# Mutating an antibody Fv against an anti-sigma factor antagonist

The target was an anti-sigma factor antagonist from Balneolales, possibly a single domain of it.

Target sequence: MKLDLQQNEDYALLTPHASKLDSTVAPDLKSNIILLGNTFDTGGLIINLENVEFADSSGLSALLLAFRMYRDSGRTLVLCCLQERVQKLLDISQLTNSFIIKERLDEAIEVFTAYESDDDEDADDDDDF

Starting Fv, numbered sequentially along each chain: VH: QVQLQQPGTDLVKPGASVKLSCKASGYTSGIDLMHWVKQRPGQGLEWIGNIFPNIDFINQNEKFKNKATLTVDKSSSTAYMHLSSLTSEDSAVYYCAILVDWILYWGQGTTLTVSS VL: DIVMTQSQKFMSTSVGDRVSVTCKASQNIRSYFAWYQQKPGQSPKALIYSASNRASGVPDRFTGSGSGTDFTLTISDVQSEDLTEYFCEQLYNSLTTFGGGTKLEIK

In silico complex, binder last:
């Protein structure tokens, strides 16, 4: 399974190339998530699903592995760029509110790069996500 | 199509435990979310929790955290709900239901009677 | 938790009437919403999924409408077998919740 991995201090960005997250690719995806979670234990994870058109229970189990690993360690997981069938999978599995989901990659990156919002007239010392 | 088989009745004594079963058939995707729902006589529907049969992941109503334990036997395609420390408040019909393509398909329910 | 409210527990109607059952969600749930029919002694049966789509085998007289927070089940030309109980459900998040139910009774 081919994928792109980019990493900085705040997050890793994992972009699978597969169009289907099924039993033929899910083990490799899980292995990469486990490796990242163990070797980059201070930052978050973005999984960019822009190439993924379909996922079955094997693909879903890989996403839930990432969810459990990052939640249990107090780290942030973001999914982004979901196509219709993958969004439907999460919807019918009642998992949409379990994940942080962004429509675009730049929105997912913003979760880890705090900005002071000009729209927030009651701004305090906290940075936005 | 999708079918869920549940035993029709079970009679148990207070303080005992029971394991309710729900066998699924007629569906092959493996991403089915299995729900458990309680309905006391003349009352509404109360969600207990759900489980992914092929994934080690459970969501549960906090009210039932210490009452119900959800498991699955993948080899027999059977979901189980273990109810402990039974009281008369546990007398109800217990449904399993499976979510397939936005539609919840219901079993016929098991009527549990907790009688002294 | 998302609270689903069916404000009328009982409604009186007659065969041939048009009746509407309502359900209100405590927050925007878009169209992650379903209607169920339950006859005495039976398990619930799906009527409407995704707020407006009839489940297989459901007669045309049943129509679901609404999105967001306000949802309606309309039964046109009520039949005697329709004089039973109806539940709404949200499927928006991992904690599924049901409305309290609305029982249609003969006037």
């Amino acid at each position: 399974m081919k994928l792109d991995l980019q990493q900085n201090e705040d997050y890793a960005l994992l972009t699978p190339h597969a169009s289907k997250l099924d039993s033929t690719v899910a083990p490799d995806l899980k292995s990469n998530i486990i490796l990242l979670g163990n070797t980059f234990d201070t930052g978050g994870l973005i999984i960019n699903l822009e190439n993924v058109e379909f996922a079955d229970s094997s693909g879903l189990s890989a996403l839930l592995l990432a969810f459990r690993m990052y939640r249990d360690s107090g780290r942030t997981l973001v999914l982004c760029c979901l196509q219709e069938r993958v969004q439907k999978l999460l919807d019918i599995s009642q998992l949409t509110n379990s994940f942080i989901i962004k429509e675009r990659l730049d929105e997912a990156i913003e979760v880890f790069t705090a900005y002071e919002s000009d729209d927030d007239e009651d701004a305090d010392d906290d940075d936005d996500f | 199509q999708v079918q869920l088989q549940q035993p029709g009745t079970d009679l148990v004594k207070p303080g005992a435990s029971v394991k309710l079963s729900c066998k699924a058939s007629g569906y092959t995707s493996g991403i089915d979310l299995m729900h458990w729902v309680k309905q006391r006589p003349g009352q509404g529907l109360e969600w207990i929790g759900n489980i992914f049969p092929n994934i080690d992941f459970i969501n549960q109503n906090e009210k039932f955290k210490n009452k119900a334990t959800l498991t699955v036997d993948k080899s027999s395609s059977t979901a189980y709900m273990h109810l402990s420390s039974l009281t008369s408040e546990d007398s109800a019909v217990y449904y399993c239901a499976i979510l397939v393509d936005w539609i919840l398909y219901w079993g016929q329910g098991t009527t549990l009677t907790v009688s002294s | 938790d998302i609270v689903m409210t069916q404000s009328q527990k009982f409604m009186s109607t007659s065969v041939g009437d048009r009746v509407s059952v309502t359900c209100k969600a405590s927050q925007n749930i878009r169209s992650y919403f379903a209607w169920y029919q339950q006859k005495p002694g039976q398990s619930p049966k799906a009527l409407i999924y995704s707020a407006s789509n009839r489940a297989s085998g459901v007669p045309d007289r049943f129509t679901g409408s609404g999105s967001g927070t306000d949802f309606t089940l309309t039964i046109s030309d009520v039949q005697s077998e329709d004089l039973t109980e109806y539940f709404c459900e949200q499927l928006y998040n991992s904690l599924t919740t049901f409305g309290g139910g609305t029982k249609l009774e003969i006037k």

All structures and outcomes here came from computation, and none from an assay.

Variant 1. Predicted binding after heavy I31Y and light L91K deteriorated sharply from the baseline, at this point the starting Fv. Heavy I31 had packed against target S57 and I92, while light L91 only grazed target Q94. The variant could not be placed reliably on the target, so its new contacts were unknown. A tyrosine ring may have crowded the space at heavy 31, but the lysine's effect could not be separated from it.

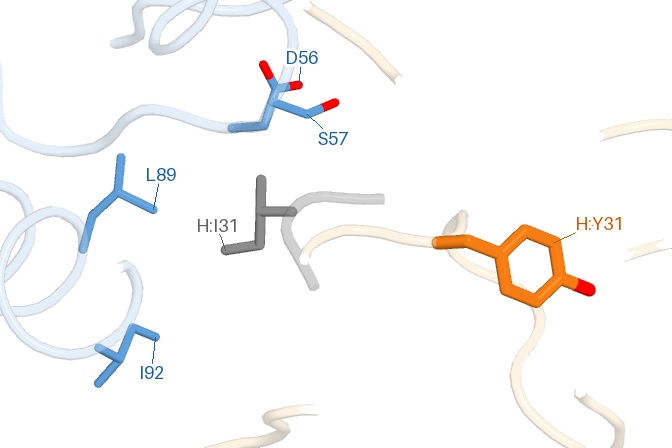
Heavy I31Y overlaid on the baseline pose near target D56, S57, L89 and I92, with the old side chain gray, the new one orange and target residues blue. These views use one predicted model apiece and draw its polar contacts as dashes; the text follows the consensus of the predictions, so the two can differ.

Variant 2. With heavy W102F and light N93S, the modelled interface was far worse than that of the baseline. Heavy W102 had lightly touched target D91. Light N93 had made a backbone hydrogen bond to target Q94 and packed against target N97. Both replacements were smaller, and serine may have supported the CDR-L3 contacts less well, but no dependable pose emerged to show which mutation mattered.

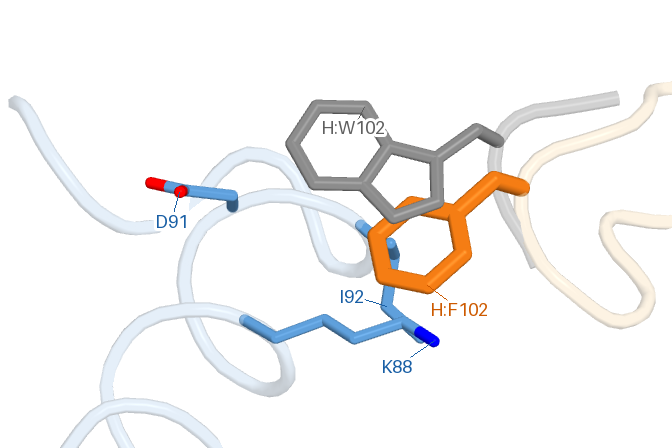
Heavy W102F overlaid on the baseline pose near target K88, D91 and I92.

Variant 3. The pairing of heavy F52I and light Y32R was predicted to be unfavorable for binding. Heavy F52 had rested against target S93 and L95, and light Y32 had brushed target D91. Arginine could in principle pair with that aspartate, but the variant's position was too uncertain to show any salt bridge. Giving up two aromatic rings may have cost more than a complementary charge could return.

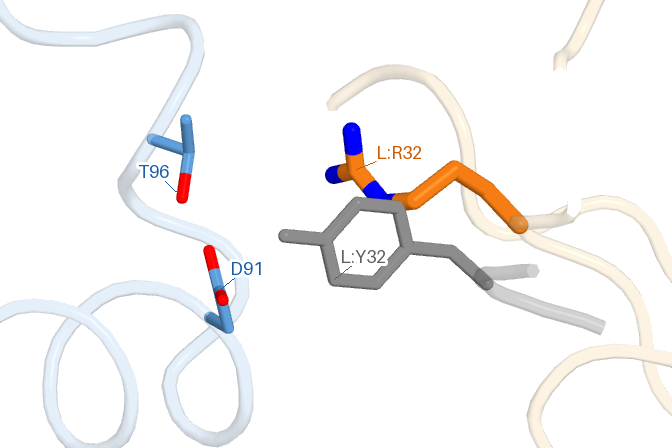
Light Y32R overlaid on the baseline pose near target D91 and T96.

Variant 4. In brief, the prediction for heavy L33Y was much worse. The leucine had packed against target Q94, and with tyrosine the model settled on no clear binding arrangement. Heavy L99, light N93 and light T96 also met this glutamine, so the likely difficulty was fitting a larger, rigid ring into an already crowded site.

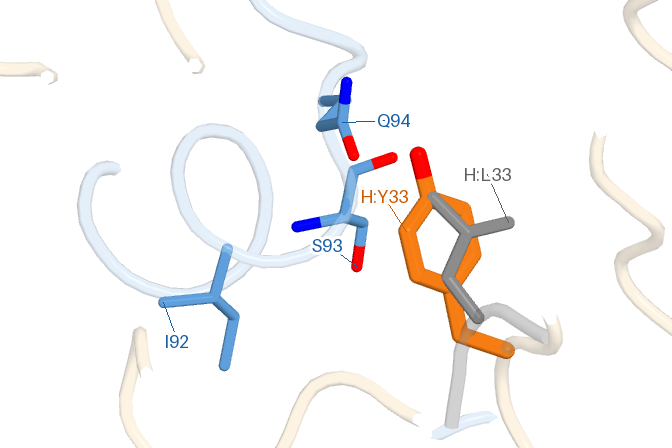
Heavy L33Y overlaid on the baseline pose near target I92, S93 and Q94.

Variant 5. The model estimated that heavy I31M with light Y92W diminished binding. Heavy I31 had lain against target S57 and I92, and light Y92 had packed on target N97 while hydrogen bonding to it through the backbone. Neither new side chain could be located with confidence. Methionine remained hydrophobic and tryptophan aromatic, which suggested that shape mattered at one or both positions.

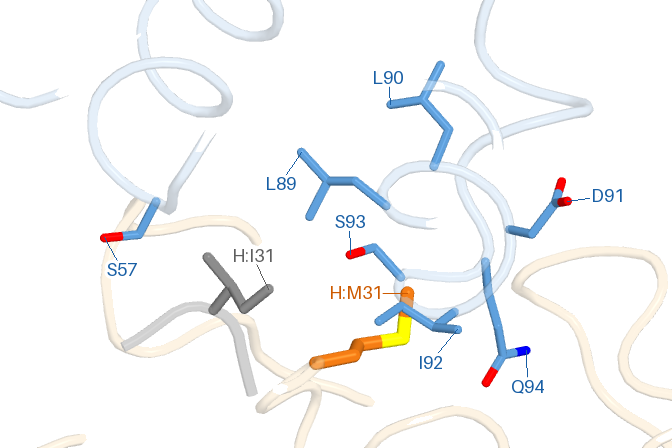
Heavy I31M overlaid on the baseline pose near target S57 and the stretch from L89 to Q94.

Variant 6. Computed binding deteriorated after light T96S. The threonine had hydrogen bonded to target Q94, whereas the serine variant yielded no trustworthy pose. Serine keeps the hydroxyl but lacks the methyl group, which may have filled space or held the hydroxyl toward the glutamine.

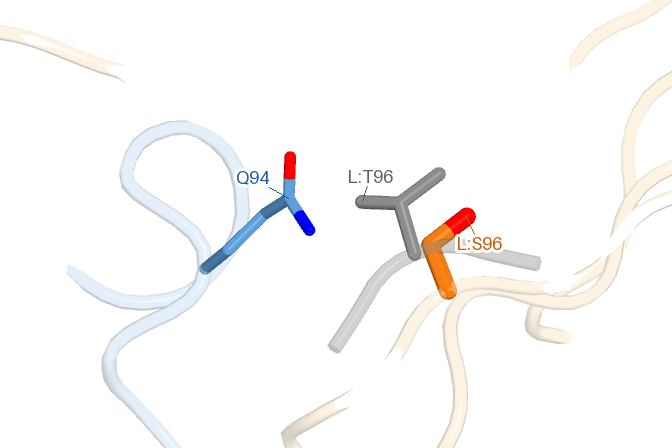
Light T96S overlaid on the baseline pose beside target Q94.

Variant 7. Heavy G30V with heavy F52Y gave a predicted interface well below that of the baseline. Heavy G30 had made no consistent contact, and heavy F52 had packed against target S93 and L95. The variant's placement was unresolved. An added hydroxyl might have been hard to bury beside the target leucine, or a branched residue might have strained CDR-H1.

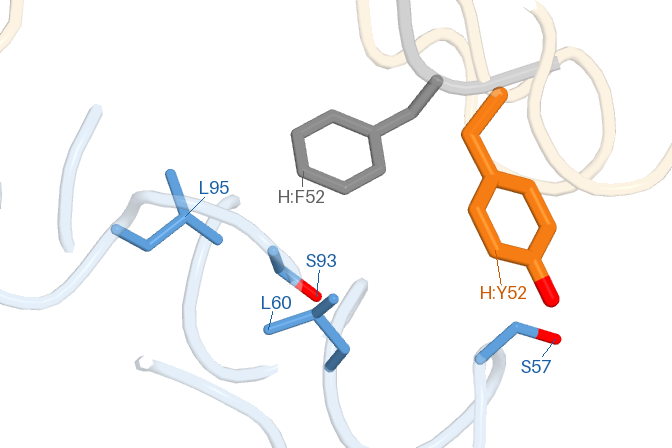
Heavy F52Y overlaid on the baseline pose near target S57, L60, S93 and L95.

Variant 8. Heavy I31V alone was unfavorable for predicted binding. Isoleucine had touched target S57 and I92, and valine, one carbon shorter, left the complex without a well-defined pose. In this baseline, the extra reach may have helped to anchor CDR-H1.

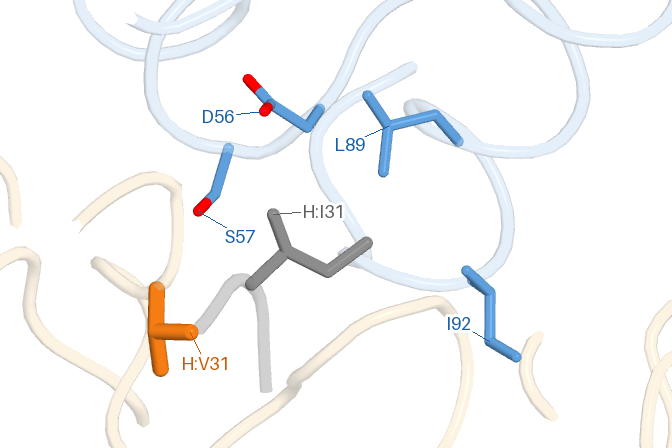
Heavy I31V with target D56, S57, L89 and I92.

Variant 9. For heavy G30D with light L91R, the prediction came out better. Where glycine had offered no steady contact, heavy D30 packed against target S57 and hydrogen bonded to both its side chain and its backbone, although it also lay near the like charge of target D56. Light R91 packed against target Q94, which leucine had only grazed. A carboxylate suits the hydrogen bond donors of a serine, and arginine's long chain can lie along a glutamine, so either could have contributed. Arginine's presence also suggested that positive charge at light 91 did not by itself explain variant 1. Both mutations entered the baseline.

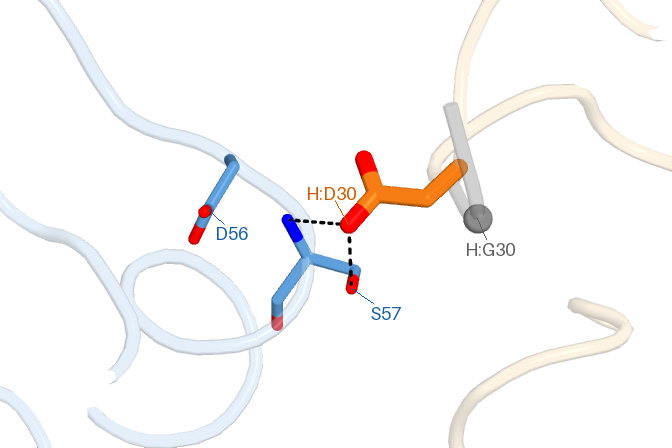
Heavy G30D with target D56 and S57.

Variant 10. By the model's estimate, heavy H35L with heavy D101Y greatly diminished binding. In the new baseline, heavy H35 hydrogen bonded to target Q94 and heavy D101 formed a salt bridge with target K88. Leucine could not make the first interaction, nor tyrosine the second, and no reliable complex was obtained. At least one of these polar pairings was probably important, and the baseline kept both.

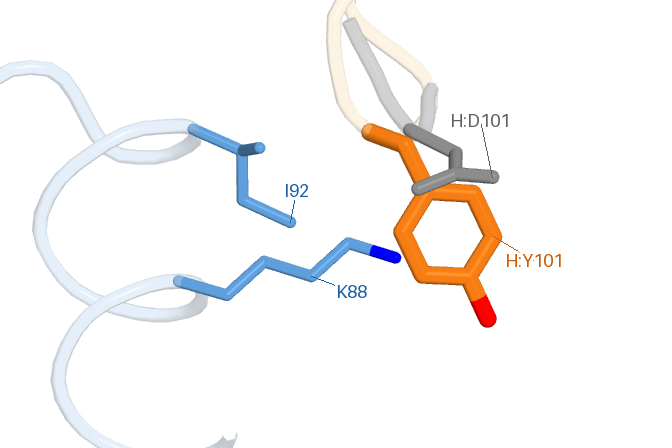
Heavy D101Y overlaid on the baseline pose near target K88 and I92.

Variant 11. Predicted binding improved after heavy L99V. Leucine had made only glancing contact with target I92 and Q94, but the smaller valine packed against I92. Elsewhere, heavy L33 gained packing on target S93, and heavy I31 lost its contact with target I92. The compact side chain apparently let this target helix settle differently against the heavy chain. The mutation was carried forward.

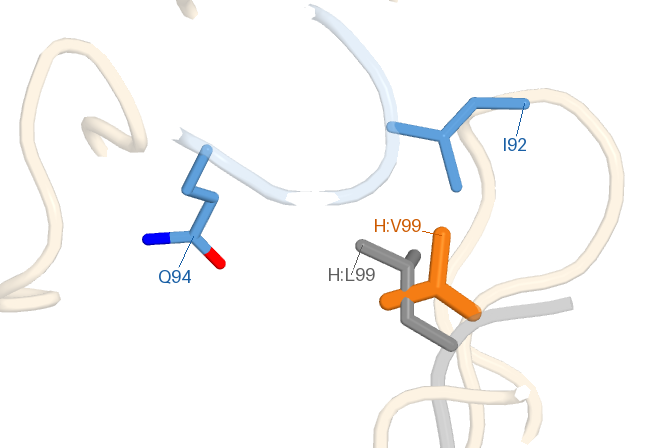
Heavy L99V with target I92 and Q94.

Variant 12. With heavy D30T and heavy D56Y, the modelled interface was about equal to that of the baseline. Threonine lost the aspartate's contacts with target S57, but also removed the like charge beside target D56. Heavy D56 had just reached target R68, and tyrosine found no steady partner. Heavy I55 also lost its packing on target L60. Relief of repulsion may have offset these losses, or the hydrogen bonds of heavy D30 may have been worth less than they appeared. Neither mutation was kept.

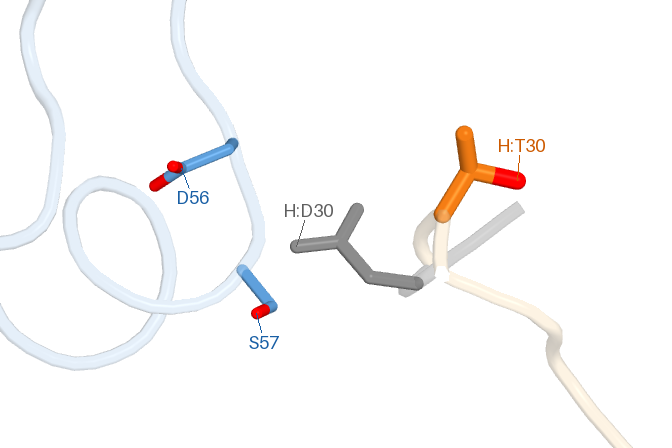
Heavy D30T with target D56 and S57.

Variant 13. Heavy W102F on its own was computed to be roughly neutral for binding. Tryptophan now packed against target K88 and D91, and phenylalanine preserved those contacts and added target I92. Either ring seemed adequate here. This cast suspicion on light N93S in variant 2, although the baseline had since changed. Tryptophan was retained.

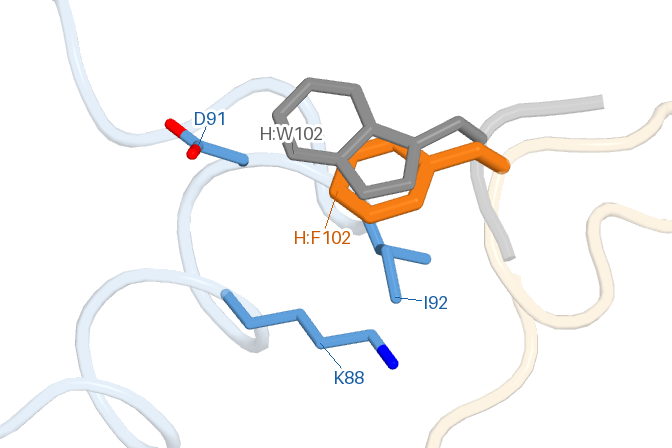
Heavy W102F with target K88, D91 and I92.

Variant 14. The computed verdict on light Y92V was far worse. Tyrosine had supplied packing and a backbone hydrogen bond to target N97, and the valine variant could not be positioned with any certainty. Valine offers less surface and may have altered the loop's backbone. Since tryptophan had also appeared in a poorer variant, the position may have favored tyrosine's particular shape over bulk alone. The baseline stood.

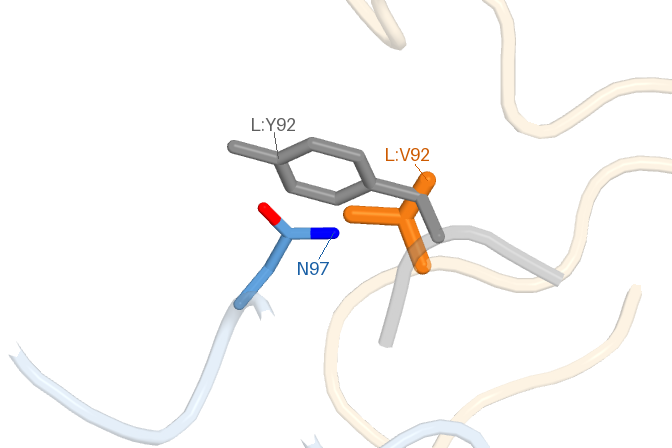
Light Y92V overlaid on the baseline pose beside target N97.

Variant 15. The model estimated that heavy I31V with light S94A boosted binding. Heavy I31 had by now been packing on target S57 and L89, and valine kept both while adding target D56 and L60. Light 94 only skimmed target Q94, whether serine or alanine. The contrast with variant 8 suggested that valine's value depended on its surroundings: the intervening mutations may have reseated CDR-H1 so that a shorter side chain fitted. Alanine might also have contributed, though its contacts offered no explanation. Both mutations joined the baseline.

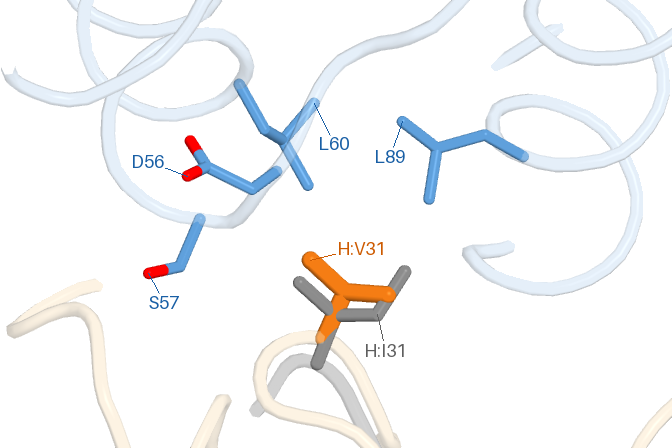
Heavy I31V with target D56, S57, L60 and L89.

Variant 16. Predicted binding after heavy F52I and heavy I55Y deteriorated markedly. Heavy F52 had packed on target L60 and S93, and isoleucine retained only S93. Heavy I55 had lain against target S57, L60 and S61, whereas tyrosine met target F54 and L89 instead. Both positions thus lost target L60, and the change of partners suggested that CDR-H2 had been displaced from its helix. Neither mutation was adopted.

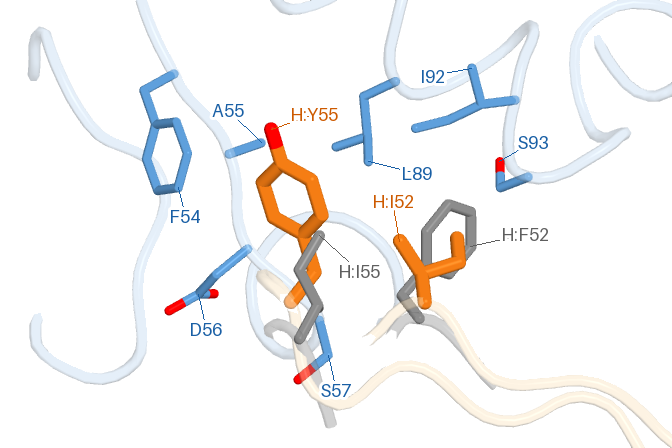
Heavy I55Y and F52I, with the baseline Fv overlaid on the variant's pose, near target F54, A55, D56, S57, L89, I92 and S93.

The best design was variant 15, carrying heavy G30D, I31V and L99V with light L91R and S94A. It was predicted to bind far better than the starting Fv, with moderate confidence in the modelled interface.

Final Fv: VH: QVQLQQPGTDLVKPGASVKLSCKASGYTSDVDLMHWVKQRPGQGLEWIGNIFPNIDFINQNEKFKNKATLTVDKSSSTAYMHLSSLTSEDSAVYYCAIVVDWILYWGQGTTLTVSS VL: DIVMTQSQKFMSTSVGDRVSVTCKASQNIRSYFAWYQQKPGQSPKALIYSASNRASGVPDRFTGSGSGTDFTLTISDVQSEDLTEYFCEQRYNALTTFGGGTKLEIK

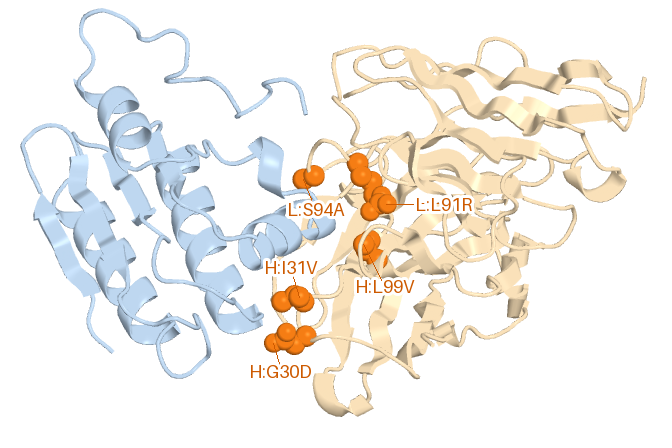
The final complex, with the target pale blue, the Fv pale orange and side chains that differ from the start as orange spheres.

The predictions favored a close fit around target Q94, with hydrogen bonds from heavy H35, light T96 and the backbone of light N93, and packing from heavy L33 and light R91. Nearby, target N97 was held by tyrosine at light 92 and a hydrogen bond from light R30. Along the adjoining helix, the favored arrangement had compact valine at heavy 99 against target I92, an acid at heavy 101 opposite target K88, an aromatic ring at heavy 102, and light Y32 hydrogen bonded to target D91.

On the target helix running from S57 to R68, the predictions favored hydrophobic packing by heavy F52, I55 and F57, with a small branched residue at heavy 31. Valine was favored there only alongside the other retained mutations. Aspartate at heavy 30 could engage target S57 but did not appear indispensable.

The clearest changes to avoid, each predicted to weaken binding on its own, were a bulky ring at heavy 33, trimming light T96 to serine, and replacing light Y92 with valine. Paired mutations also argued, less directly, against replacing heavy F52, enlarging heavy 31 or 55, and removing the polar partners of target Q94 and K88.